The target was a methyltransferase domain-containing protein from the Microgenomates group of bacteria. Its site was a helical surface, with a largely nonpolar patch bordered by charged side chains, and the binder was a helical miniprotein of 70 residues. All structures and binding outcomes here were computed, and none came from an assay.

Target sequence: MKIAIKDRTALAEYFAELGFKRGAEIGVLAGSFSAILCQVNPALELYCIDSWGMGDVKMHNYHSRMYEKAKQKLSFCNATLIRKRSMDAVGDFRDNSLDFVHIDANHSFGHVTDDITKWSMKVKTGGIVSGHDYNTAPGVKEAVDAYTTSRHLTLHLATELDNGVISWWFVNK

Starting binder: GKNKKASDSYFDHLKEFYKGVMALKDSGKLSEKTLKYLQSEFKEMAKDMKDDDGDEEDAKELEKLADKLV

The binder lay against two stretches of the target, Phe109 to Lys118 and Pro138 to Arg151, using its first two helices. Each mutant was built from, and compared with, the best design so far, called the reference. The starting binder was the first reference.

## Mutant 1: positions 24 and 38

Isoleucine went in place of Leu24, which rested on the target's Asp145 and Thr149, and alanine in place of Leu38, which met the target's Phe109 and Glu142. Against the target, this form was predicted to perform far worse than the reference. No reliable bound structure emerged. Alanine probably left a gap beside the target's ring, though the branching of isoleucine could also have mattered.

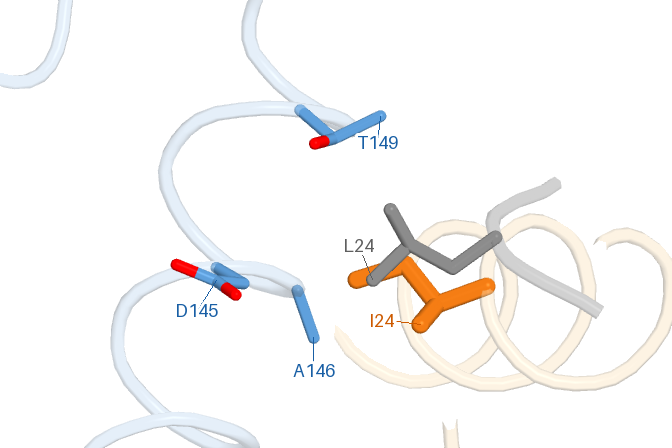
Isoleucine in place of Leu24 near the target's Asp145, Ala146 and Thr149, with the old side chain gray, the new one orange and target residues blue. Here and below, any dashes link polar atoms that lie close in one sampled model; the discussion ignores those that don't recur across predictions.

## Mutant 2: positions 14, 16, 17 and 24

This mutant had phenylalanine in place of Leu14, aspartate in place of Glu16, serine in place of Phe17 and tyrosine in place of Leu24. Leu14 grazed the target's Thr113, Glu16 formed a salt bridge with the target's Arg151, and Phe17 nestled among the target's Thr113, Ile116, Ala143 and Tyr147. Predicted engagement with the target faded sharply. The complex could not be modelled with confidence. Small, polar serine was a likely culprit, since it could hardly fill the ring's space.

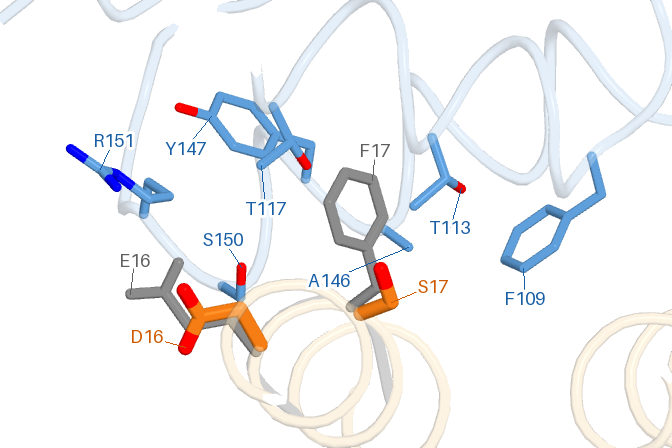
Serine in place of Phe17 and aspartate in place of Glu16, laid onto the earlier pose near the target's Thr113, Tyr147 and Arg151.

## Mutant 3: positions 2 and 16

Arginine went in place of Lys2, a loop residue without steady target contact, and isoleucine in place of Glu16, which had its salt bridge and a backbone hydrogen bond to the target's Ser150. With these replacements adopted, the binder was predicted to bind more tightly, and it became the reference. Ile16 kept the hydrogen bond and leaned on the target's Tyr147 and Arg151, while Arg2 stayed clear. Nonpolar contact may have been worth more than a salt bridge competing with water, although neither replacement was tested alone.

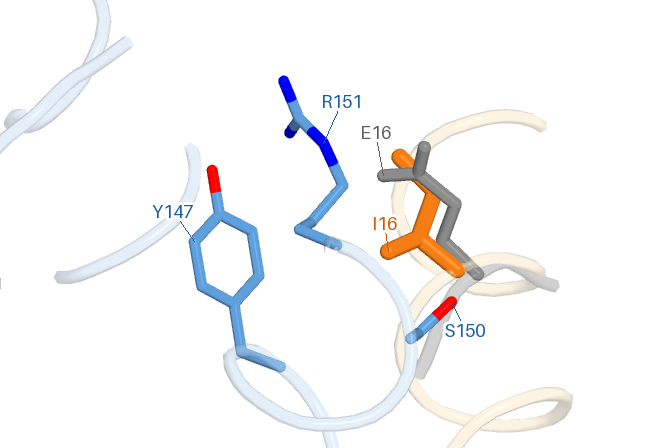
Isoleucine in place of Glu16 beside the target's Tyr147, Ser150 and Arg151.

## Mutant 4: positions 17 and 37

Histidine went in place of Phe17, and glutamine in place of Tyr37 on the second helix. Tyr37 covered the target's Phe109, Pro138 and Gly139 and hydrogen bonded to the backbone there. Owing to this pair, the modelled complex weakened greatly. His17 hydrogen bonded to the backbone of the target's Ala143 but did not reach the target's Ile116, and Gln37 touched only the target's Pro138. Ile16 also lost contacts. The new hydrogen bond apparently could not repay the loss of two large aromatic surfaces.

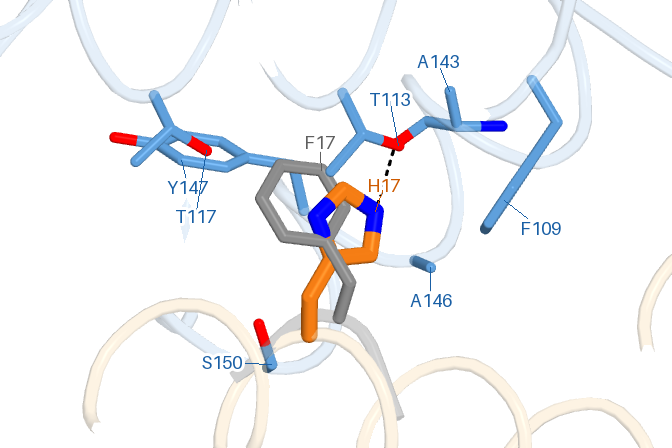
Histidine in place of Phe17 among the target's Phe109, Thr113, Ala143 and Tyr147.

## Mutant 5: positions 17, 20, 21 and 34

The replacements were glutamine in place of Phe17, isoleucine in place of Gly20, threonine in place of Val21 and serine in place of Thr34. Gly20 and Val21 both brushed the target's Ala146, and Thr34 touched the target's Glu142. This mutant was predicted to bind far less strongly than the reference. It had no dependable placement. Glutamine may have suited the nonpolar hollow poorly, and isoleucine may have crowded the spot where glycine let the helices approach.

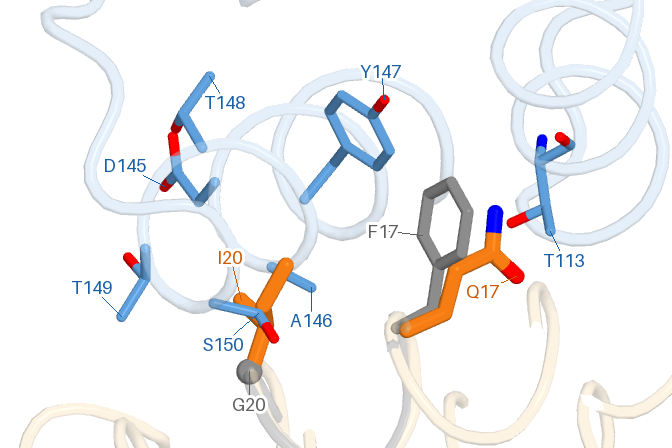
Glutamine in place of Phe17 and isoleucine in place of Gly20, laid onto the earlier pose near the target's Thr113, Ala146 and Thr149.

## Mutant 6: positions 17, 37, 38 and 41

Tryptophan went in place of Phe17, methionine in place of Tyr37, phenylalanine in place of Leu38 and aspartate in place of Glu41. The last three original residues all touched the target's Phe109. With these replacements, predicted binding weakened drastically. No trustworthy complex was obtained. Most of the new side chains were hydrophobic, which suggested that shape mattered as well as nonpolar character.

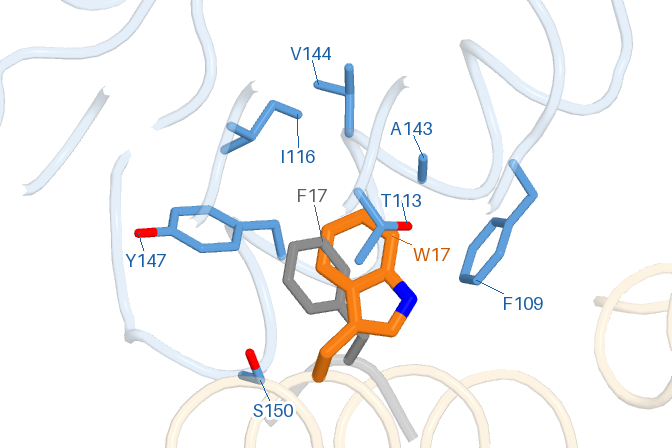
Tryptophan in place of Phe17 near the target's Phe109, Thr113, Ile116 and Tyr147.

## Mutant 7: position 30

Lysine went in place of Leu30, which sat in the loop after the first helix without steady target contact. This form was predicted to perform better against the target and became the reference. Lys30 made salt bridges with the target's Glu142 and Asp145, which probably outweighed repulsion from the target's nearby Lys141. Phe17 also gained the target's Ala146, while Tyr37 shifted from the target's Phe109 toward Glu142 and now hydrogen bonded to the target's Gly139 backbone.

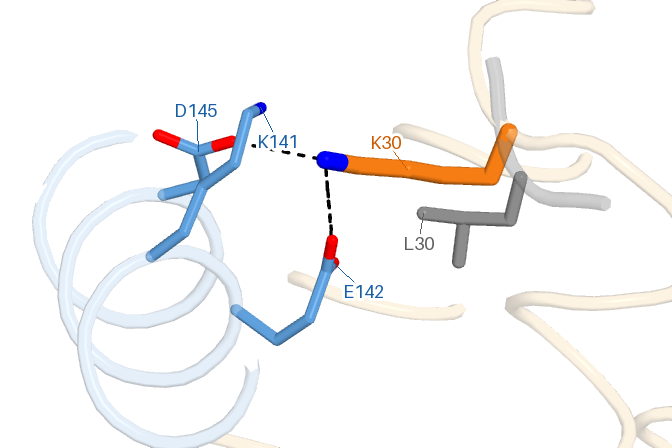
Lysine in place of Leu30 beside the target's Lys141, Glu142 and Asp145.

## Mutant 8: positions 23 and 27

Isoleucine went in place of Ala23, which skimmed the target's Thr149, and glutamine in place of Ser27, which had no lasting contact. Predicted engagement remained about steady, so the reference stood. Ile23 settled against the target's Thr149, but this peripheral contact seemingly added little.

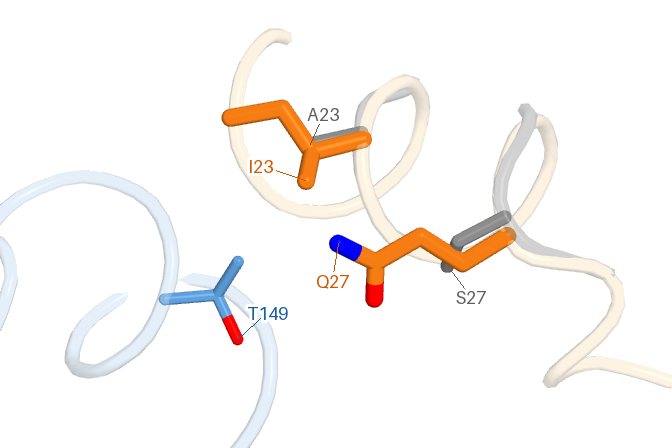
Isoleucine in place of Ala23 and glutamine in place of Ser27, with the target's Thr149.

## Mutant 9: positions 3 and 13

Leucine went in place of Asn3, a loop residue off the interface, and aspartate in place of His13, which lay against the target's Thr117. The binder was predicted to bind much as before, and neither replacement was kept. Asp13 retained that contact and added a salt bridge to the target's Lys118. The cost of shedding water from both charges may have cancelled the benefit.

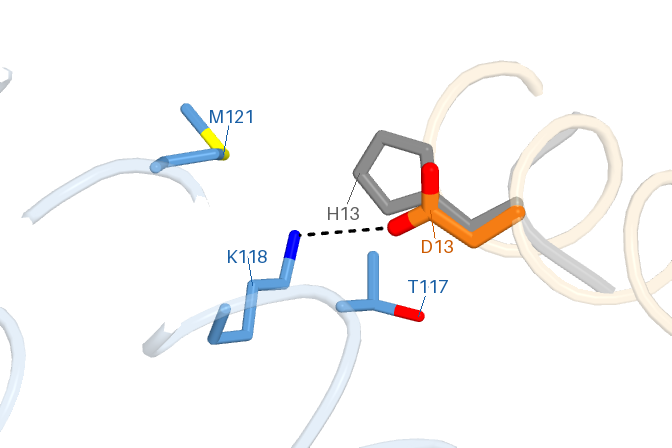
Aspartate in place of His13 near the target's Thr117, Lys118 and Met121.

## Mutant 10: positions 13, 14, 19 and 37

This mutant carried tyrosine in place of His13, histidine in place of both Leu14 and Lys19, and isoleucine in place of Tyr37. Leu14 and Lys19 only grazed the target's Thr113 and Ser150, respectively, whereas Tyr37 was well engaged. The modelled complex weakened. Tyr13 hydrogen bonded to the target's Asp114, and both histidines stayed marginal, but Ile37 made no steady contact. Losing tyrosine's reach and hydroxyl at position 37 probably outweighed the gain.

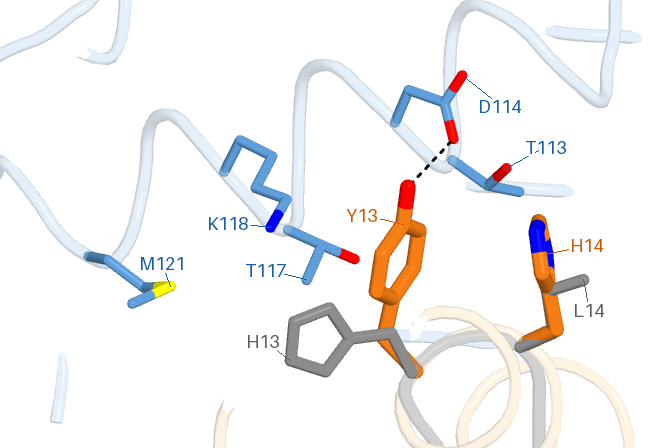
Tyrosine in place of His13 and histidine in place of Leu14, near the target's Thr113, Asp114, Thr117 and Lys118.

## Mutant 11: position 19

Glutamate went in place of Lys19, at the fringe near the target's Ser150. The mutant was predicted to bind about as strongly as the reference and was set aside. Glu19 was just as marginal, which likely explained why reversing the charge mattered so little.

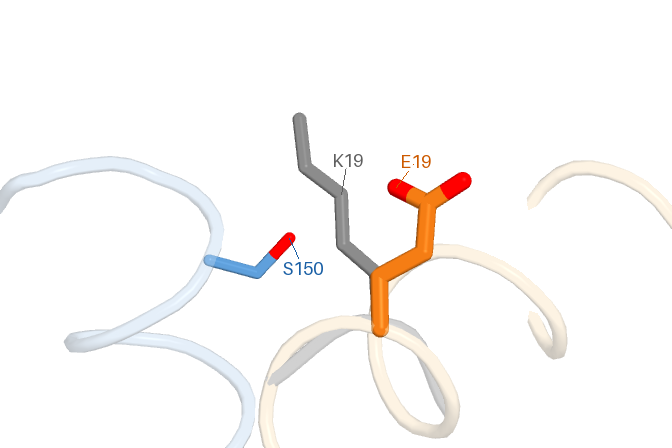
Glutamate in place of Lys19 near the target's Ser150.

## Mutant 12: position 4

Glutamine went in place of Lys4, which began the first helix away from the target. Predicted binding held steady, and the reference was retained. Gln4 likewise found no partner.

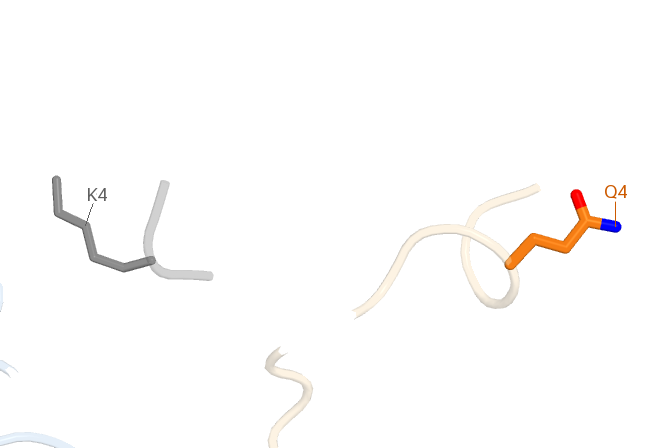
Glutamine in place of Lys4, with the old binder laid onto the new pose and no target residue close enough to draw.

## Mutant 13: position 13

Aspartate in place of His13, the neighbor of the target's Thr117, was now tried alone. This form was predicted to perform on a par with the reference and was not kept. The salt bridge to the target's Lys118 returned, and Phe17 gained the target's Thr117, but evidently these were not enough by themselves.

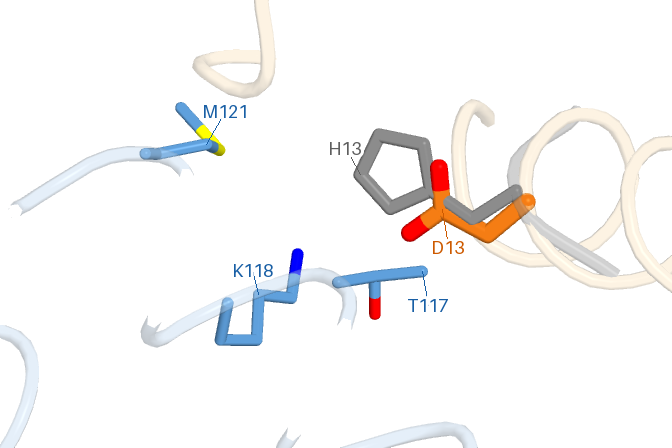
Aspartate as the sole replacement, in place of His13, near the target's Thr117, Lys118 and Met121.

## Mutant 14: positions 30, 38, 42 and 45

Methionine went in place of Lys30, tyrosine in place of Leu38, leucine in place of Phe42 and serine in place of Met45. Lys30 supplied salt bridges, and the other three clustered around the target's Phe109. Predicted engagement faded steeply. The binder moved to a different pose, with Met30 and Tyr38 against the target's Gln39. Changing the charged anchor and the nonpolar cluster together probably left too little to hold the original site.

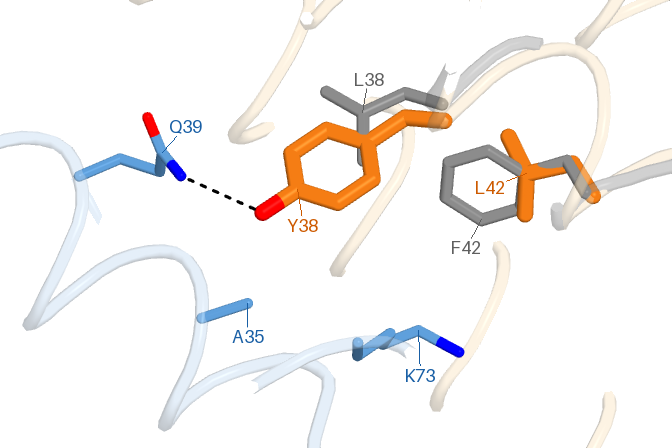
Tyrosine in place of Leu38 and leucine in place of Phe42, with the old binder laid onto the new pose near the target's Ala35, Gln39 and Lys73.

## Mutant 15: positions 2, 16, 17 and 38

Lysine went in place of Arg2, methionine in place of Ile16, leucine in place of Phe17 and alanine in place of Leu38. Arg2 was off the interface, Ile16 and Phe17 shared the target's Tyr147, and Leu38 met the target's Phe109. The binder was predicted to bind far more loosely. No convincing pose remained, plausibly because both helices had lost nonpolar bulk.

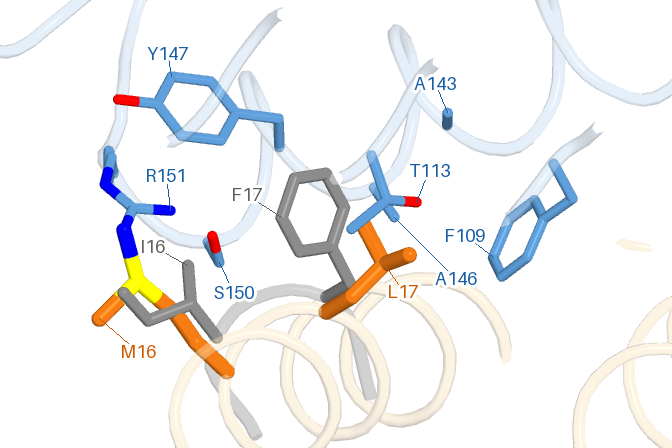
Leucine in place of Phe17 and methionine in place of Ile16, near the target's Phe109, Tyr147 and Arg151.

## Mutant 16: positions 8, 13, 18 and 58

Asparagine went in place of both Asp8 and Asp58, aspartate in place of His13, and leucine in place of Tyr18. Only His13 had steady target contact, at Thr117. Owing to this set, the modelled complex strengthened, and all four replacements passed into the new reference. Asp13 again paired with the target's Lys118, while the other three stayed off the interface. Since Asp13 alone had been neutral, the contacts did not explain the gain. An effect on the binder's fold or overall charge was possible.

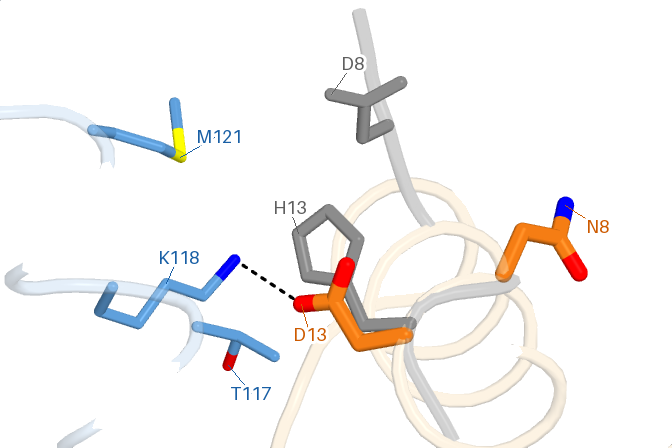
Aspartate in place of His13 and asparagine in place of Asp8, with the target's Thr117, Lys118 and Met121.

## Mutant 17: positions 17 and 30

Valine went in place of Phe17, which filled the hollow beside the target's Tyr147, and leucine in place of Lys30, the partner of the target's Glu142 and Asp145. This mutant was predicted to bind less strongly than the reference. Val17 touched the target's Phe109, Thr113 and Tyr147 but missed Ile116 and Ala143, and Leu30 lost the salt bridges. Both losses probably contributed.

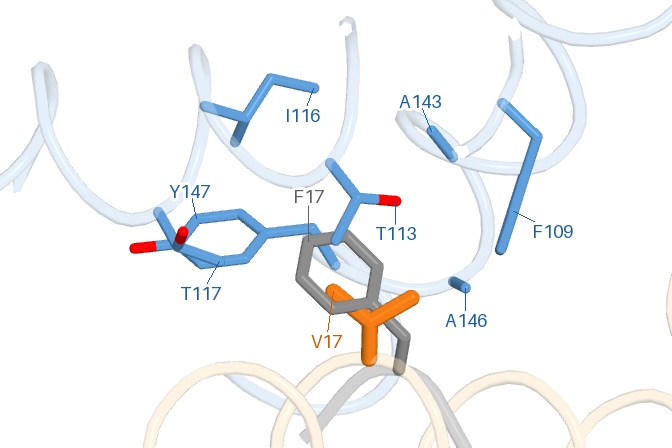
Valine in place of Phe17 among the target's Phe109, Thr113, Ile116, Ala143 and Tyr147.

## Mutant 18: positions 17 and 20

Leucine went in place of Phe17, and alanine in place of Gly20, which lay close to the target's Ala146, Thr149 and Ser150. With this pair, predicted binding weakened greatly. Ala20 pressed on those residues, while Leu17 fell short of the target's Ile116 and Ala143. Asp13 lost its salt bridge, and Ile16 left the target's Tyr147. The added methyl group may have pushed the helix outward, compounding the loss of the ring.

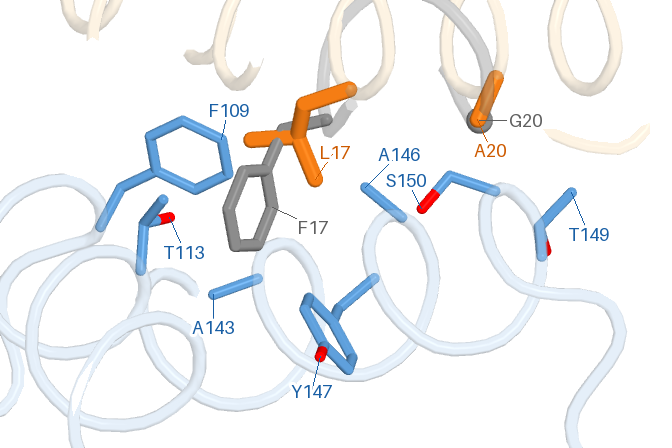
Leucine in place of Phe17 and alanine in place of Gly20, near the target's Ala143, Ala146, Tyr147, Thr149 and Ser150.

## The final design and what the target wanted

Mutant 16 was the best design overall, with a confidently modelled interface and far better predicted binding than the start. It carried Arg2, Asn8, Asp13, Ile16, Leu18, Lys30 and Asn58.

Final binder: GRNKKASNSYFDDLKIFLKGVMALKDSGKKSEKTLKYLQSEFKEMAKDMKDDDGDEENAKELEKLADKLV

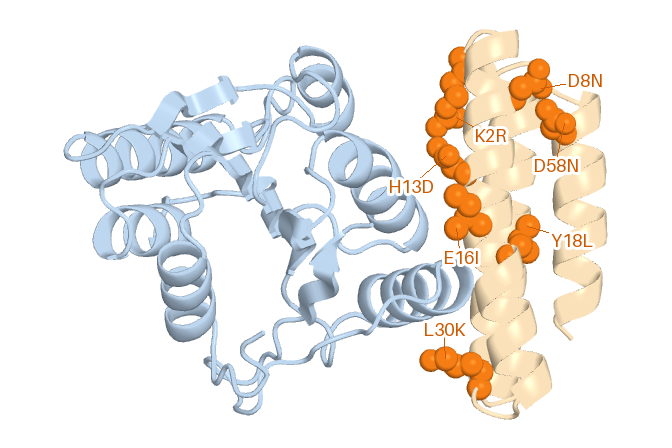
The final complex, with the target pale blue, the binder pale orange and side chains that differ from the start as orange spheres.

On the first helix, the predictions favored phenylalanine at position 17, in the hollow lined by the target's Thr113, Ile116, Ala143 and Tyr147. Every mutant that replaced it fared worse, though each had other replacements too. The favored neighbors were isoleucine at 16, glycine at 20 and leucine at 24. In the loop, the predictions favored lysine at 30, facing the target's Glu142 and Asp145, the only gain traced to a single replacement.

On the second helix, they favored tyrosine at 37, reaching the target's Pro138 and Gly139, and the nonpolar Leu38, Phe42 and Met45 around the target's Phe109. Positions 4, 13, 19, 23 and 27 appeared more tolerant, and extra contacts at the rim did not ensure a gain. The predictions argued against shrinking the central nonpolar side chains or making them polar, adding bulk at position 20, and giving up the positive charge at position 30.